Engineer: The target is a polymerase beta nucleotidyltransferase domain-containing protein from a candidate bacterial phylum. Its site mixes oily side chains with charged ones, so a binder has to cover nonpolar surface without leaving charges cut off from water and unpaired.

The target sequence is: MSKADVKKIVKKYAKNLHKSDFPFSAIYLFGSHVTGKARKWSDIDVAVISNKLKGNKEKNILRLWQLRRDIDTRIEPLGFTVREFQNDEDPMVYEIRKTGIRIM

The starting nanobody, our first baseline, is: EVQLVESGGGLVQPGGSLRLSCAASGFYFGYYIMSWVRQAPGKGLEWVATILPKGSDTDYVDSVKGRFTISRDNAKKSLYLQMNSLRAEDTAVYYCAKGESTEKSGPSRGQGTLVTVSS

This is the structural model for those sequences.
Amino acid sequence: MSKADVKKIVKKYAKNLHKSDFPFSAIYLFGSHVTGKARKWSDIDVAVISNKLKGNKEKNILRLWQLRRDIDTRIEPLGFTVREFQNDEDPMVYEIRKTGIRIM
Amino acid sequence: EVQLVESGGGLVQPGGSLRLSCAASGFYFGYYIMSWVRQAPGKGLEWVATILPKGSDTDYVDSVKGRFTISRDNAKKSLYLQMNSLRAEDTAVYYCAKGESTEKSGPSRGQGTLVTVSS
């Protein structure tokens, strides 16, 4: 699966979030599909930046996982608020900001 | 790379208890939903339980509600399944999985740990 194909899948996921009343400020692709280590069945690691996660964060994280089901079950979403994603002391945030590709 | 190593399985009589453990590495464990799934002999994978990242919310397949408890220790990067009141139908290989479903193929789960419930 090419990087272009993965980006297309992530864009479909973003459209589904919007359609499902899950607003977001940004969506990043990161992990093996960005670093070139992806295998045929590698996960599609996605970071969703959304202030909807300020309220009931764990319920909204589950919602992100539910909304991938009709798009591609390889999508593995993480969720961050805008403020959380600005915190470079978080090693996951640092990695995504440094190596990730902004899709939306 | 993601690695998940299950342990704690064994042979137990009906009504007995076991505690399964899963050691995780290669990803930021505390950010992810984690699940237990199982595969009985000759059957497909069945979802058993899911726990959200901070451990406050859990969900279970109906057949194990009240008997099994999923838990996690994010500092130790570990996932657990306490299994009480075990029944013959609980016999399966148990796998821990990153995420909420059984759709994963490939190495995102470990070798599993066998639980045999037999009188």
């Amino acid at each position: 699966m090419s990087k272009a194909d993965v980006k297309k899948i992530v864009k479909k996921y973003a459209k589904n979030l919007h359609k499902s009343d899950f607003p977001f400020s940004a969506i990043y692709l990161f992990g093996s599909h960005v670093t070139g280590k992806a295998r045929k069945w590698s996960d599609i690691d996605v970071a969703v930046i959304s202030n909807k996660l300020k309220g009931n964060k764990e319920k909204n994280i589950l919602r992100l996982w539910q909304l991938r089901r009709d798009i591609d079950t390889r999508i593995e979403p993480l969720g961050f608020t805008v403020r959380e994603f600005q915190n470079d002391e978080d090693p996951m945030v640092y990695e995504i900001r440094k190596t990730g590709i902004r899709i939306m | 790379e993601v690695q998940l190593v299950e342990s704690g399985g064994g042979l137990v009589q009906p009504g007995g208890s076991l505690r399964l453990s899963c050691a995780a590495s290669g990803f930021y464990f505390g950010y992810y939903i984690m699940s237990w799934v199982r595969q009985a002999p000759g059957k497909g994978l069945e979802w058993v339980a899911t726990i959200l990242p901070k451990g406050s919310d859990t969900d279970y397949v109906d057949s194990v509600k009240g008997r099994f408890t999923i838990s996690r220790d994010n500092a130790k990067k570990s996932l657990y399944l306490q299994m009480n009141s075990l029944r013959a139908e609980d016999t399966a290989v148990y796998y821990c999985a990153k995420g909420e479903s059984t759709e994963k193929s490939g190495p995102s789960r470990g070798q599993g740990t066998l639980v045999t419930v037999s009188s």

Analyst: All structures and binding effects here come from computation, not measurement. Each variant is compared with the baseline, meaning the best design so far.

Engineer: Is the Y31K+K104E variant predicted to weaken or strengthen the binder's association with the target?

Analyst: Weaken it. The binder trades an aromatic ring for a positive charge in CDR1 and reverses a charge in CDR3. Neither design can be placed reliably on the target, so contacts offer no explanation, and neither mutation can be blamed alone.

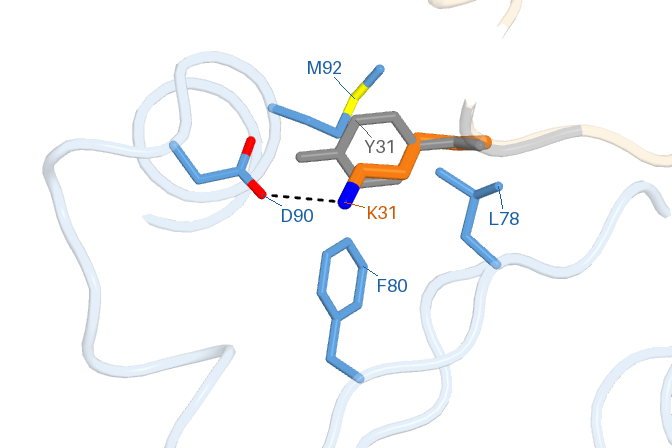
Y31K with target L78, F80, D90 and M92; close-ups show the old side chain in gray, the new one in orange and target residues in blue. Dashes in these pictures mark polar contacts in a single prediction; the text goes by what most predictions agree on, which may be fewer bonds.

Engineer: What's the binding outcome of K104D?

Analyst: No meaningful shift is predicted, so the baseline stays. This also reverses the CDR3 charge. The lysine's placement is uncertain, and the aspartate finds no consistent partner on the target.

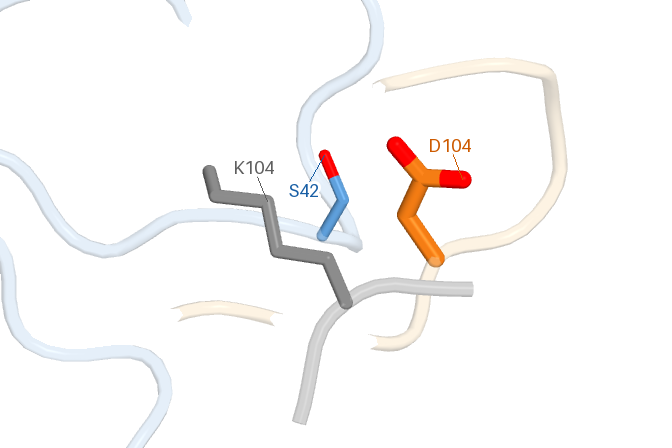
K104D with target S42, the old binder overlaid on the new pose.

Engineer: Does G99A render the binder less effective?

Analyst: Yes, less effective, by prediction. Alanine adds a methyl group and restricts the CDR3 backbone. The loop may need glycine's freedom or small size, but there is no dependable pose to confirm that.

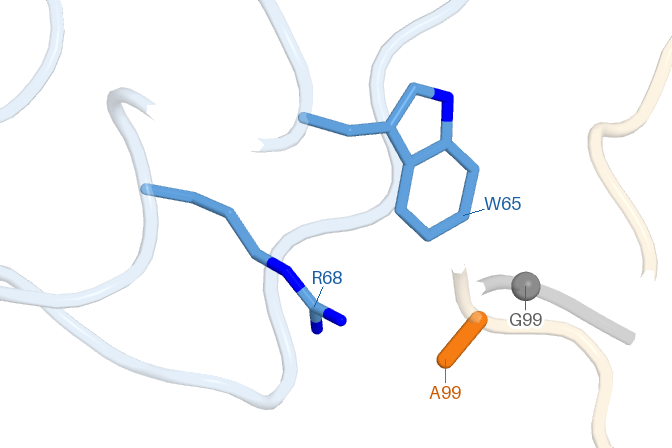
G99A with target W65 and R68.

Engineer: Would I33W be a step backward?

Analyst: Yes, modelled binding worsens. Tryptophan's double ring may be too bulky for this CDR1 position, though that is an inference from size, since both poses are uncertain.

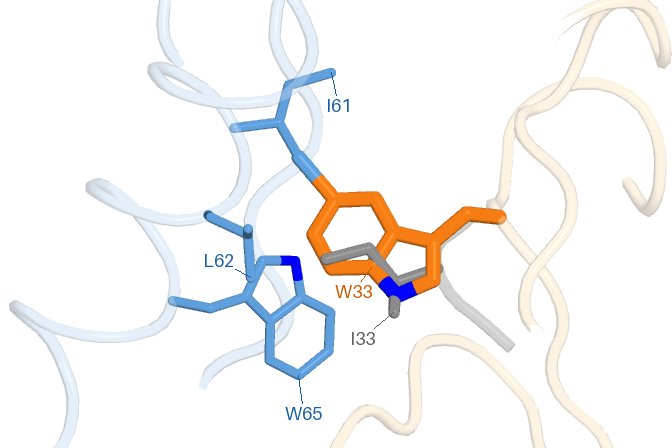
I33W with target I61, L62 and W65.

Engineer: Suppose Y31G+K104Y were present. Would this become a poorer binder?

Analyst: Yes, a poorer one is predicted. CDR1 loses a whole aromatic side chain, while CDR3 gains one in place of a charge. The two effects can't be separated, and no trustworthy contacts explain them.

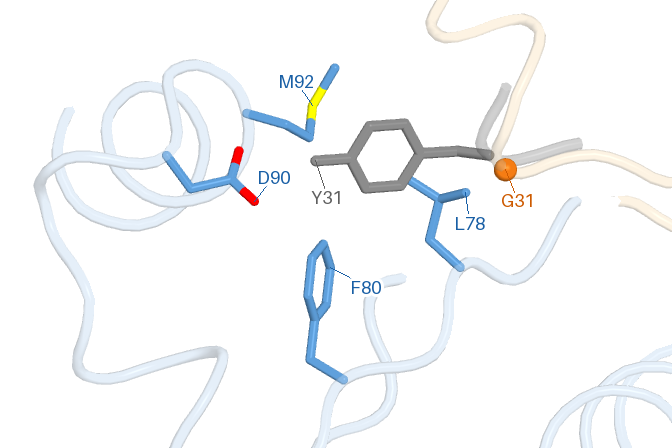
Y31G with target L78, F80, D90 and M92.

Engineer: Does S105G weaken or strengthen the predicted association?

Analyst: It does neither, and the serine stays. Removing this small polar side chain should loosen CDR3, but where the loop lies on the target is unresolved either way.

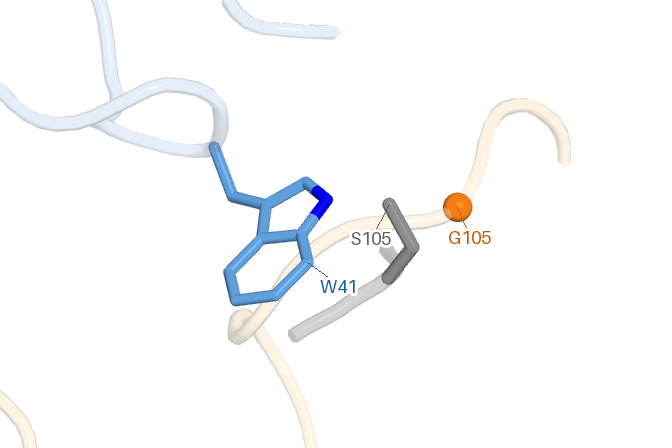
S105G with target W41.

Engineer: What's the binding outcome of L52I?

Analyst: A predicted reduction. This CDR2 side chain keeps its size and oily character, but its branch moves next to the backbone. That suggests shape matters here, although neither design yields reliable contacts.

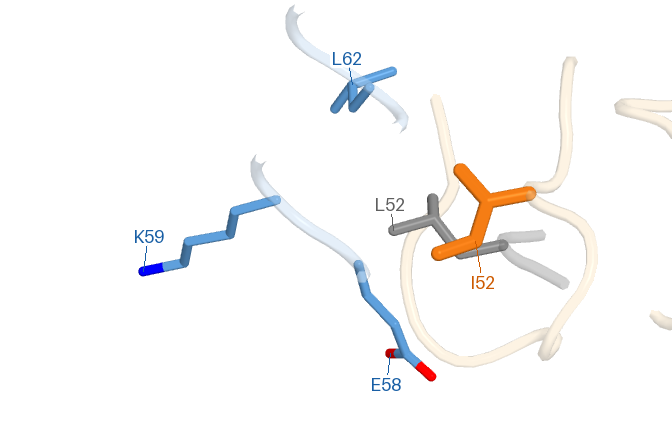
L52I with target E58, K59 and L62.

Engineer: Does Y31F make the binder less effective?

Analyst: Yes, it is computed to be less effective. Only the hydroxyl leaves this CDR1 ring, which hints at a useful hydrogen bond. The poses are too uncertain to identify a partner.

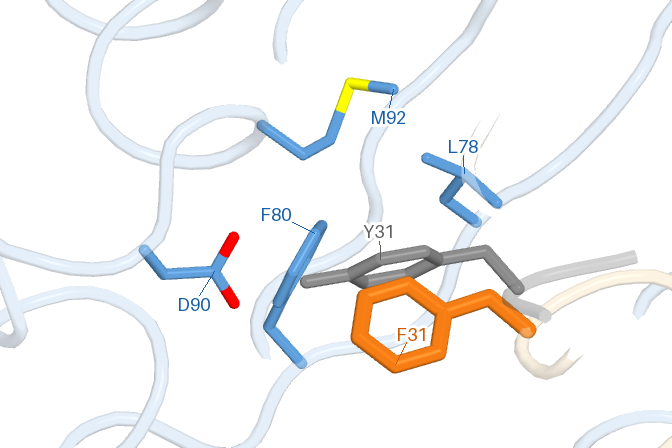
Y31F with target L78, F80, D90 and M92.

Engineer: Would Y28F be a step backward?

Analyst: No, the prediction is more like standing still, so it isn't adopted. The tyrosine has no settled placement, while the phenylalanine rests against target P91 and M92. Those nonpolar partners could explain why the hydroxyl seems dispensable at this CDR1 position.

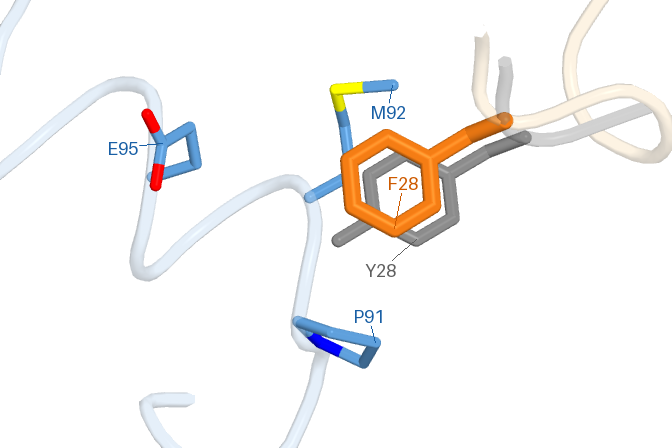
Y28F with target P91, M92 and E95.

Engineer: Suppose the binder carried E100R+S105I. Would it be poorer?

Analyst: Yes, it is expected to bind more poorly. CDR3 swaps a negative charge for a positive one, and a small polar residue for a branched, oily one. Without a credible pose before or after, the cause remains open.

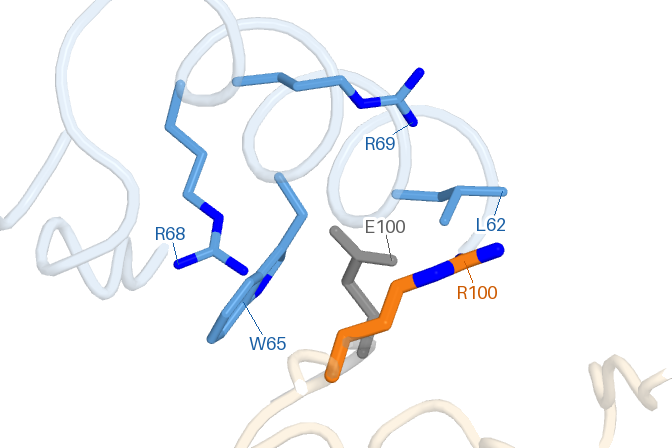
E100R with target L62, W65, R68 and R69.

Engineer: Does Y31V weaken or strengthen the modelled association?

Analyst: Weakens it, leaving the starting design as the baseline. Valine offers neither ring nor hydroxyl. Contacts are again unresolved, but with phenylalanine also faring worse, plain hydrophobicity seems insufficient at this CDR1 position.

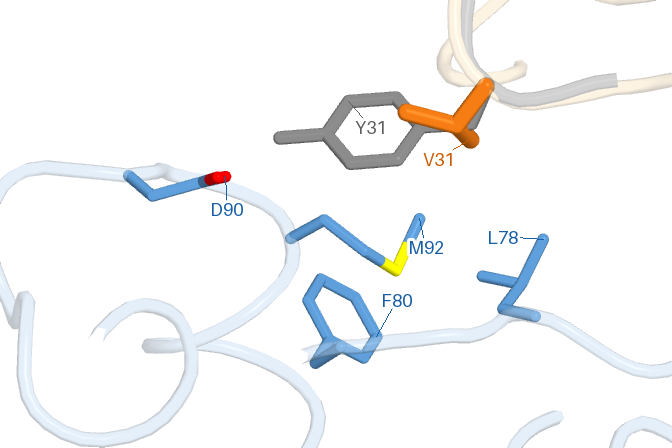
Y31V with target L78, F80, D90 and M92.

Engineer: What's the binding outcome of D57L?

Analyst: A predicted improvement, and D57L enters the baseline. The previously uncertain pose becomes well defined, with this CDR2 leucine lying against E58 and L62 on a target helix. Leucine can cover L62 and the carbon stretch of E58, whereas aspartate would bring a negative charge toward the glutamate. Better packing and relief of repulsion are both plausible reasons.

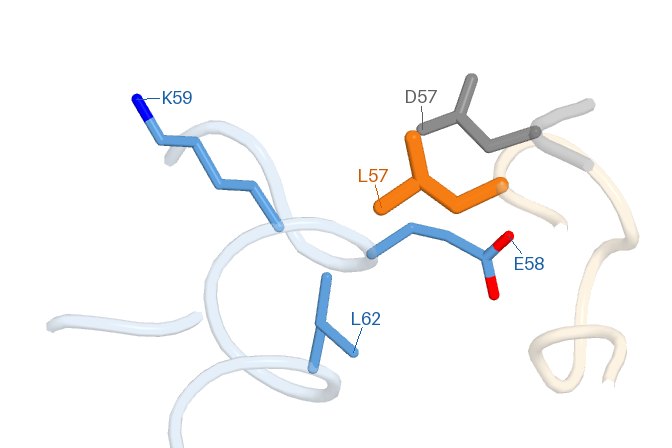
D57L with target E58, K59 and L62.

Engineer: Does Y31K+K54S render this new baseline less effective?

Analyst: Yes, predicted binding is weaker, and the pose becomes uncertain again. In the baseline, binder Y31 nestles against target L78, F80 and M92 and hydrogen-bonds to D90. Binder K54, in CDR2, touches target E58 and makes a backbone hydrogen bond to it.

Lysine at position 31 might pair with D90, but it lacks a flat ring for the nonpolar patch. A need for both ring and hydroxyl would fit every replacement of Y31, although K54S may share the blame here.

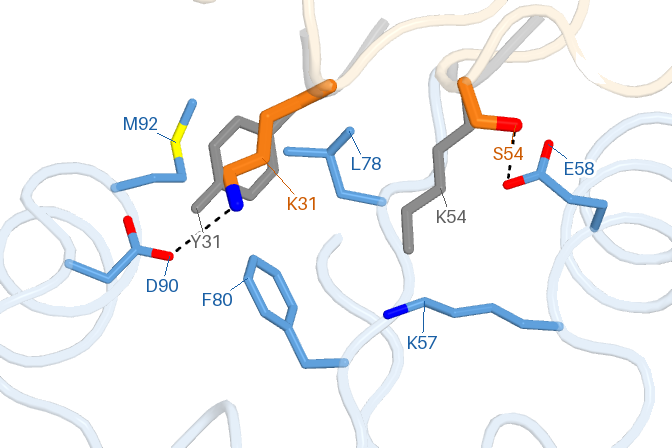
Y31K+K54S with target K57, E58, L78, F80, D90 and M92.

Engineer: Would S108T be a step backward?

Analyst: No, computed binding stands about still, and the baseline is unchanged. Serine and threonine at this CDR3 position both only graze target D43, so the extra methyl apparently has little to act on.

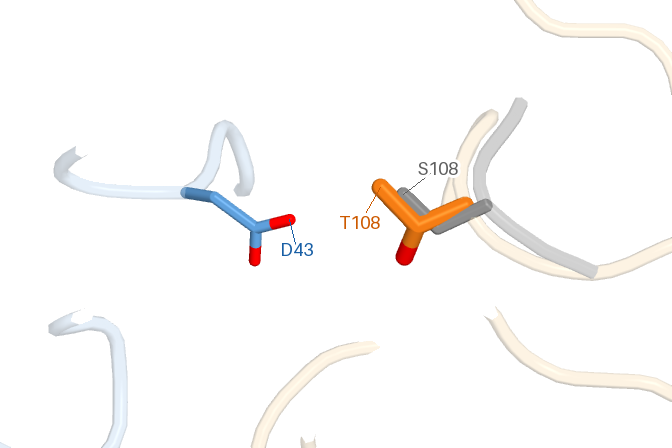
S108T with target D43.

Engineer: Suppose L52A+K54R were present. Would the binder become poorer?

Analyst: No, it is predicted to be far better, and both CDR2 mutations join D57L in the baseline. Binder L52 contacts target E58, I61 and L62; alanine keeps E58 and L62 but gives up I61. R54 preserves the lysine's packing and backbone hydrogen bond with E58, though it sits near target K57, a potentially unfavorable like charge.

Elsewhere, binder Y31 now packs against target D90, and binder I33 reaches target L62. Perhaps a smaller residue at 52 lets CDR1 settle more snugly, which isoleucine would not offer. Neither mutation appears alone, however, so the credit belongs to the pair.

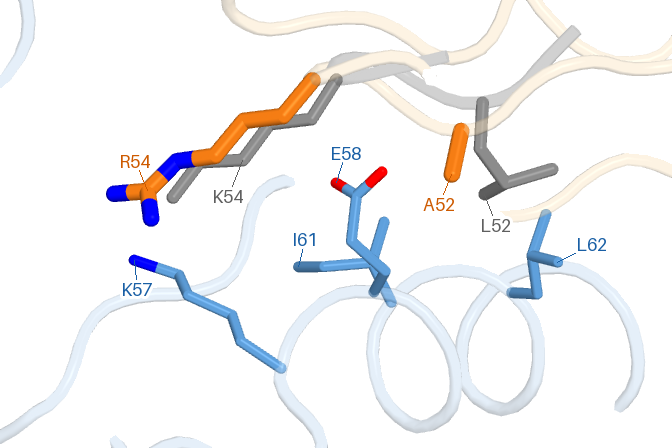
L52A+K54R with target K57, E58, I61 and L62.

Engineer: Does K104R weaken or strengthen the predicted association?

Analyst: Neither, so lysine is retained. In CDR3, K104 forms salt bridges with target D43 and E76 while lying near the positive target R68. Arginine merely brushes target W41, and binder E100 loses its backbone hydrogen bond to R68. Lost attraction may be offset by lost repulsion, or these contacts may simply contribute little.

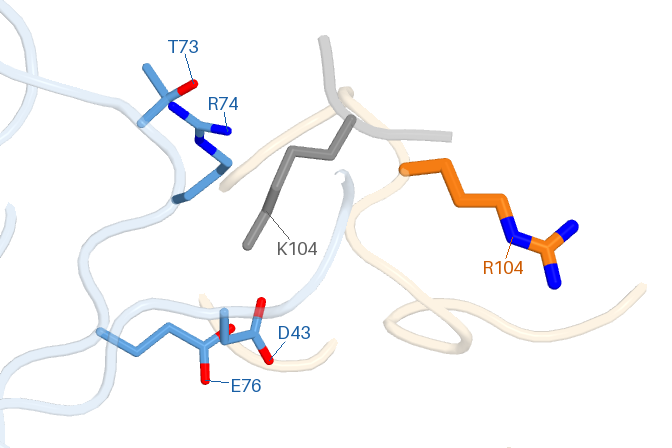
K104R with target D43, T73, R74 and E76.

Engineer: What's the binding outcome of I33P?

Analyst: An improvement in predicted binding, and it is carried forward. Proline touches target L62 and W65 just as isoleucine does. The gains lie elsewhere: binder Y32 now meets target W65, and binder K98 packs against target E76. Proline's compact ring restricts the backbone and may hold CDR1 in a shape that seats other residues better. A tight space would also fit the poorer result with tryptophan.

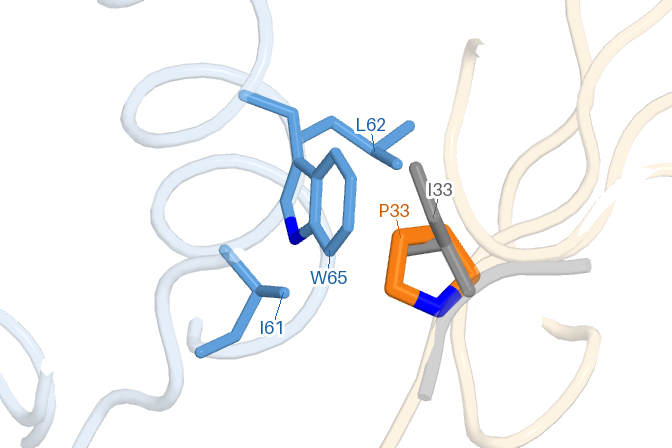
I33P with target I61, L62 and W65.

Engineer: Which design comes out best overall?

Analyst: The one carrying I33P+L52A+K54R+D57L. It is predicted to bind far better than the start, and its interface is modelled with confidence.

Its sequence is: EVQLVESGGGLVQPGGSLRLSCAASGFYFGYYPMSWVRQAPGKGLEWVATIAPRGSLTDYVDSVKGRFTISRDNAKKSLYLQMNSLRAEDTAVYYCAKGESTEKSGPSRGQGTLVTVSS

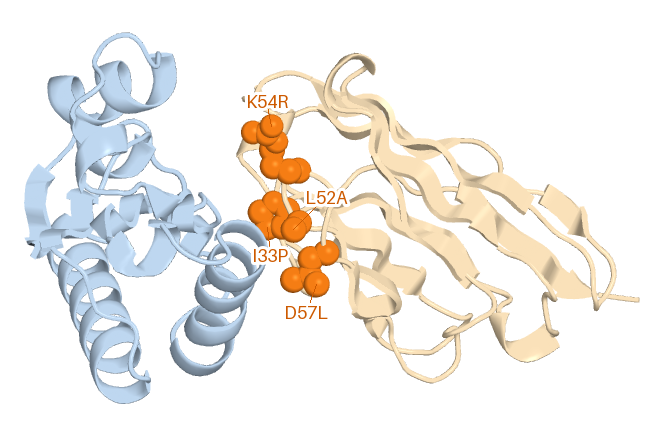
The whole final complex, with the target in pale blue, the binder in pale orange and side chains that differ from the start as orange spheres.

Engineer: So what does this target want from a binder?

Analyst: The predictions favor aromatic CDR1 residues over its nonpolar patches. Binder Y28 covers target P91 and M92, where phenylalanine does about as well, and binder Y32 covers target W65 and L78. Position 31 favors tyrosine, which lies against target F80 and M92 while hydrogen-bonding to D90. At 33, compact proline suits target L62 and W65.

CDR2 follows the helix bearing target E58, which makes backbone hydrogen bonds with binder R54, G55 and S56. The favored arrangement has leucine at 57 against target E58, K59 and L62, and a small alanine at 52 together with arginine at 54. Binder P53 covers target I61.

CDR3 supplies complementary charges: binder K98 pairs with target E76, and binder E100 with target R69, though no variant isolates either salt bridge. Single changes at 104, 105 and 108 make little difference.

The predictions argue against replacing binder Y31 or G99, and against tryptophan at 33, isoleucine at 52 or aspartate at 57. Reversing the charge at 100 is also suspect, on evidence from a paired mutation only.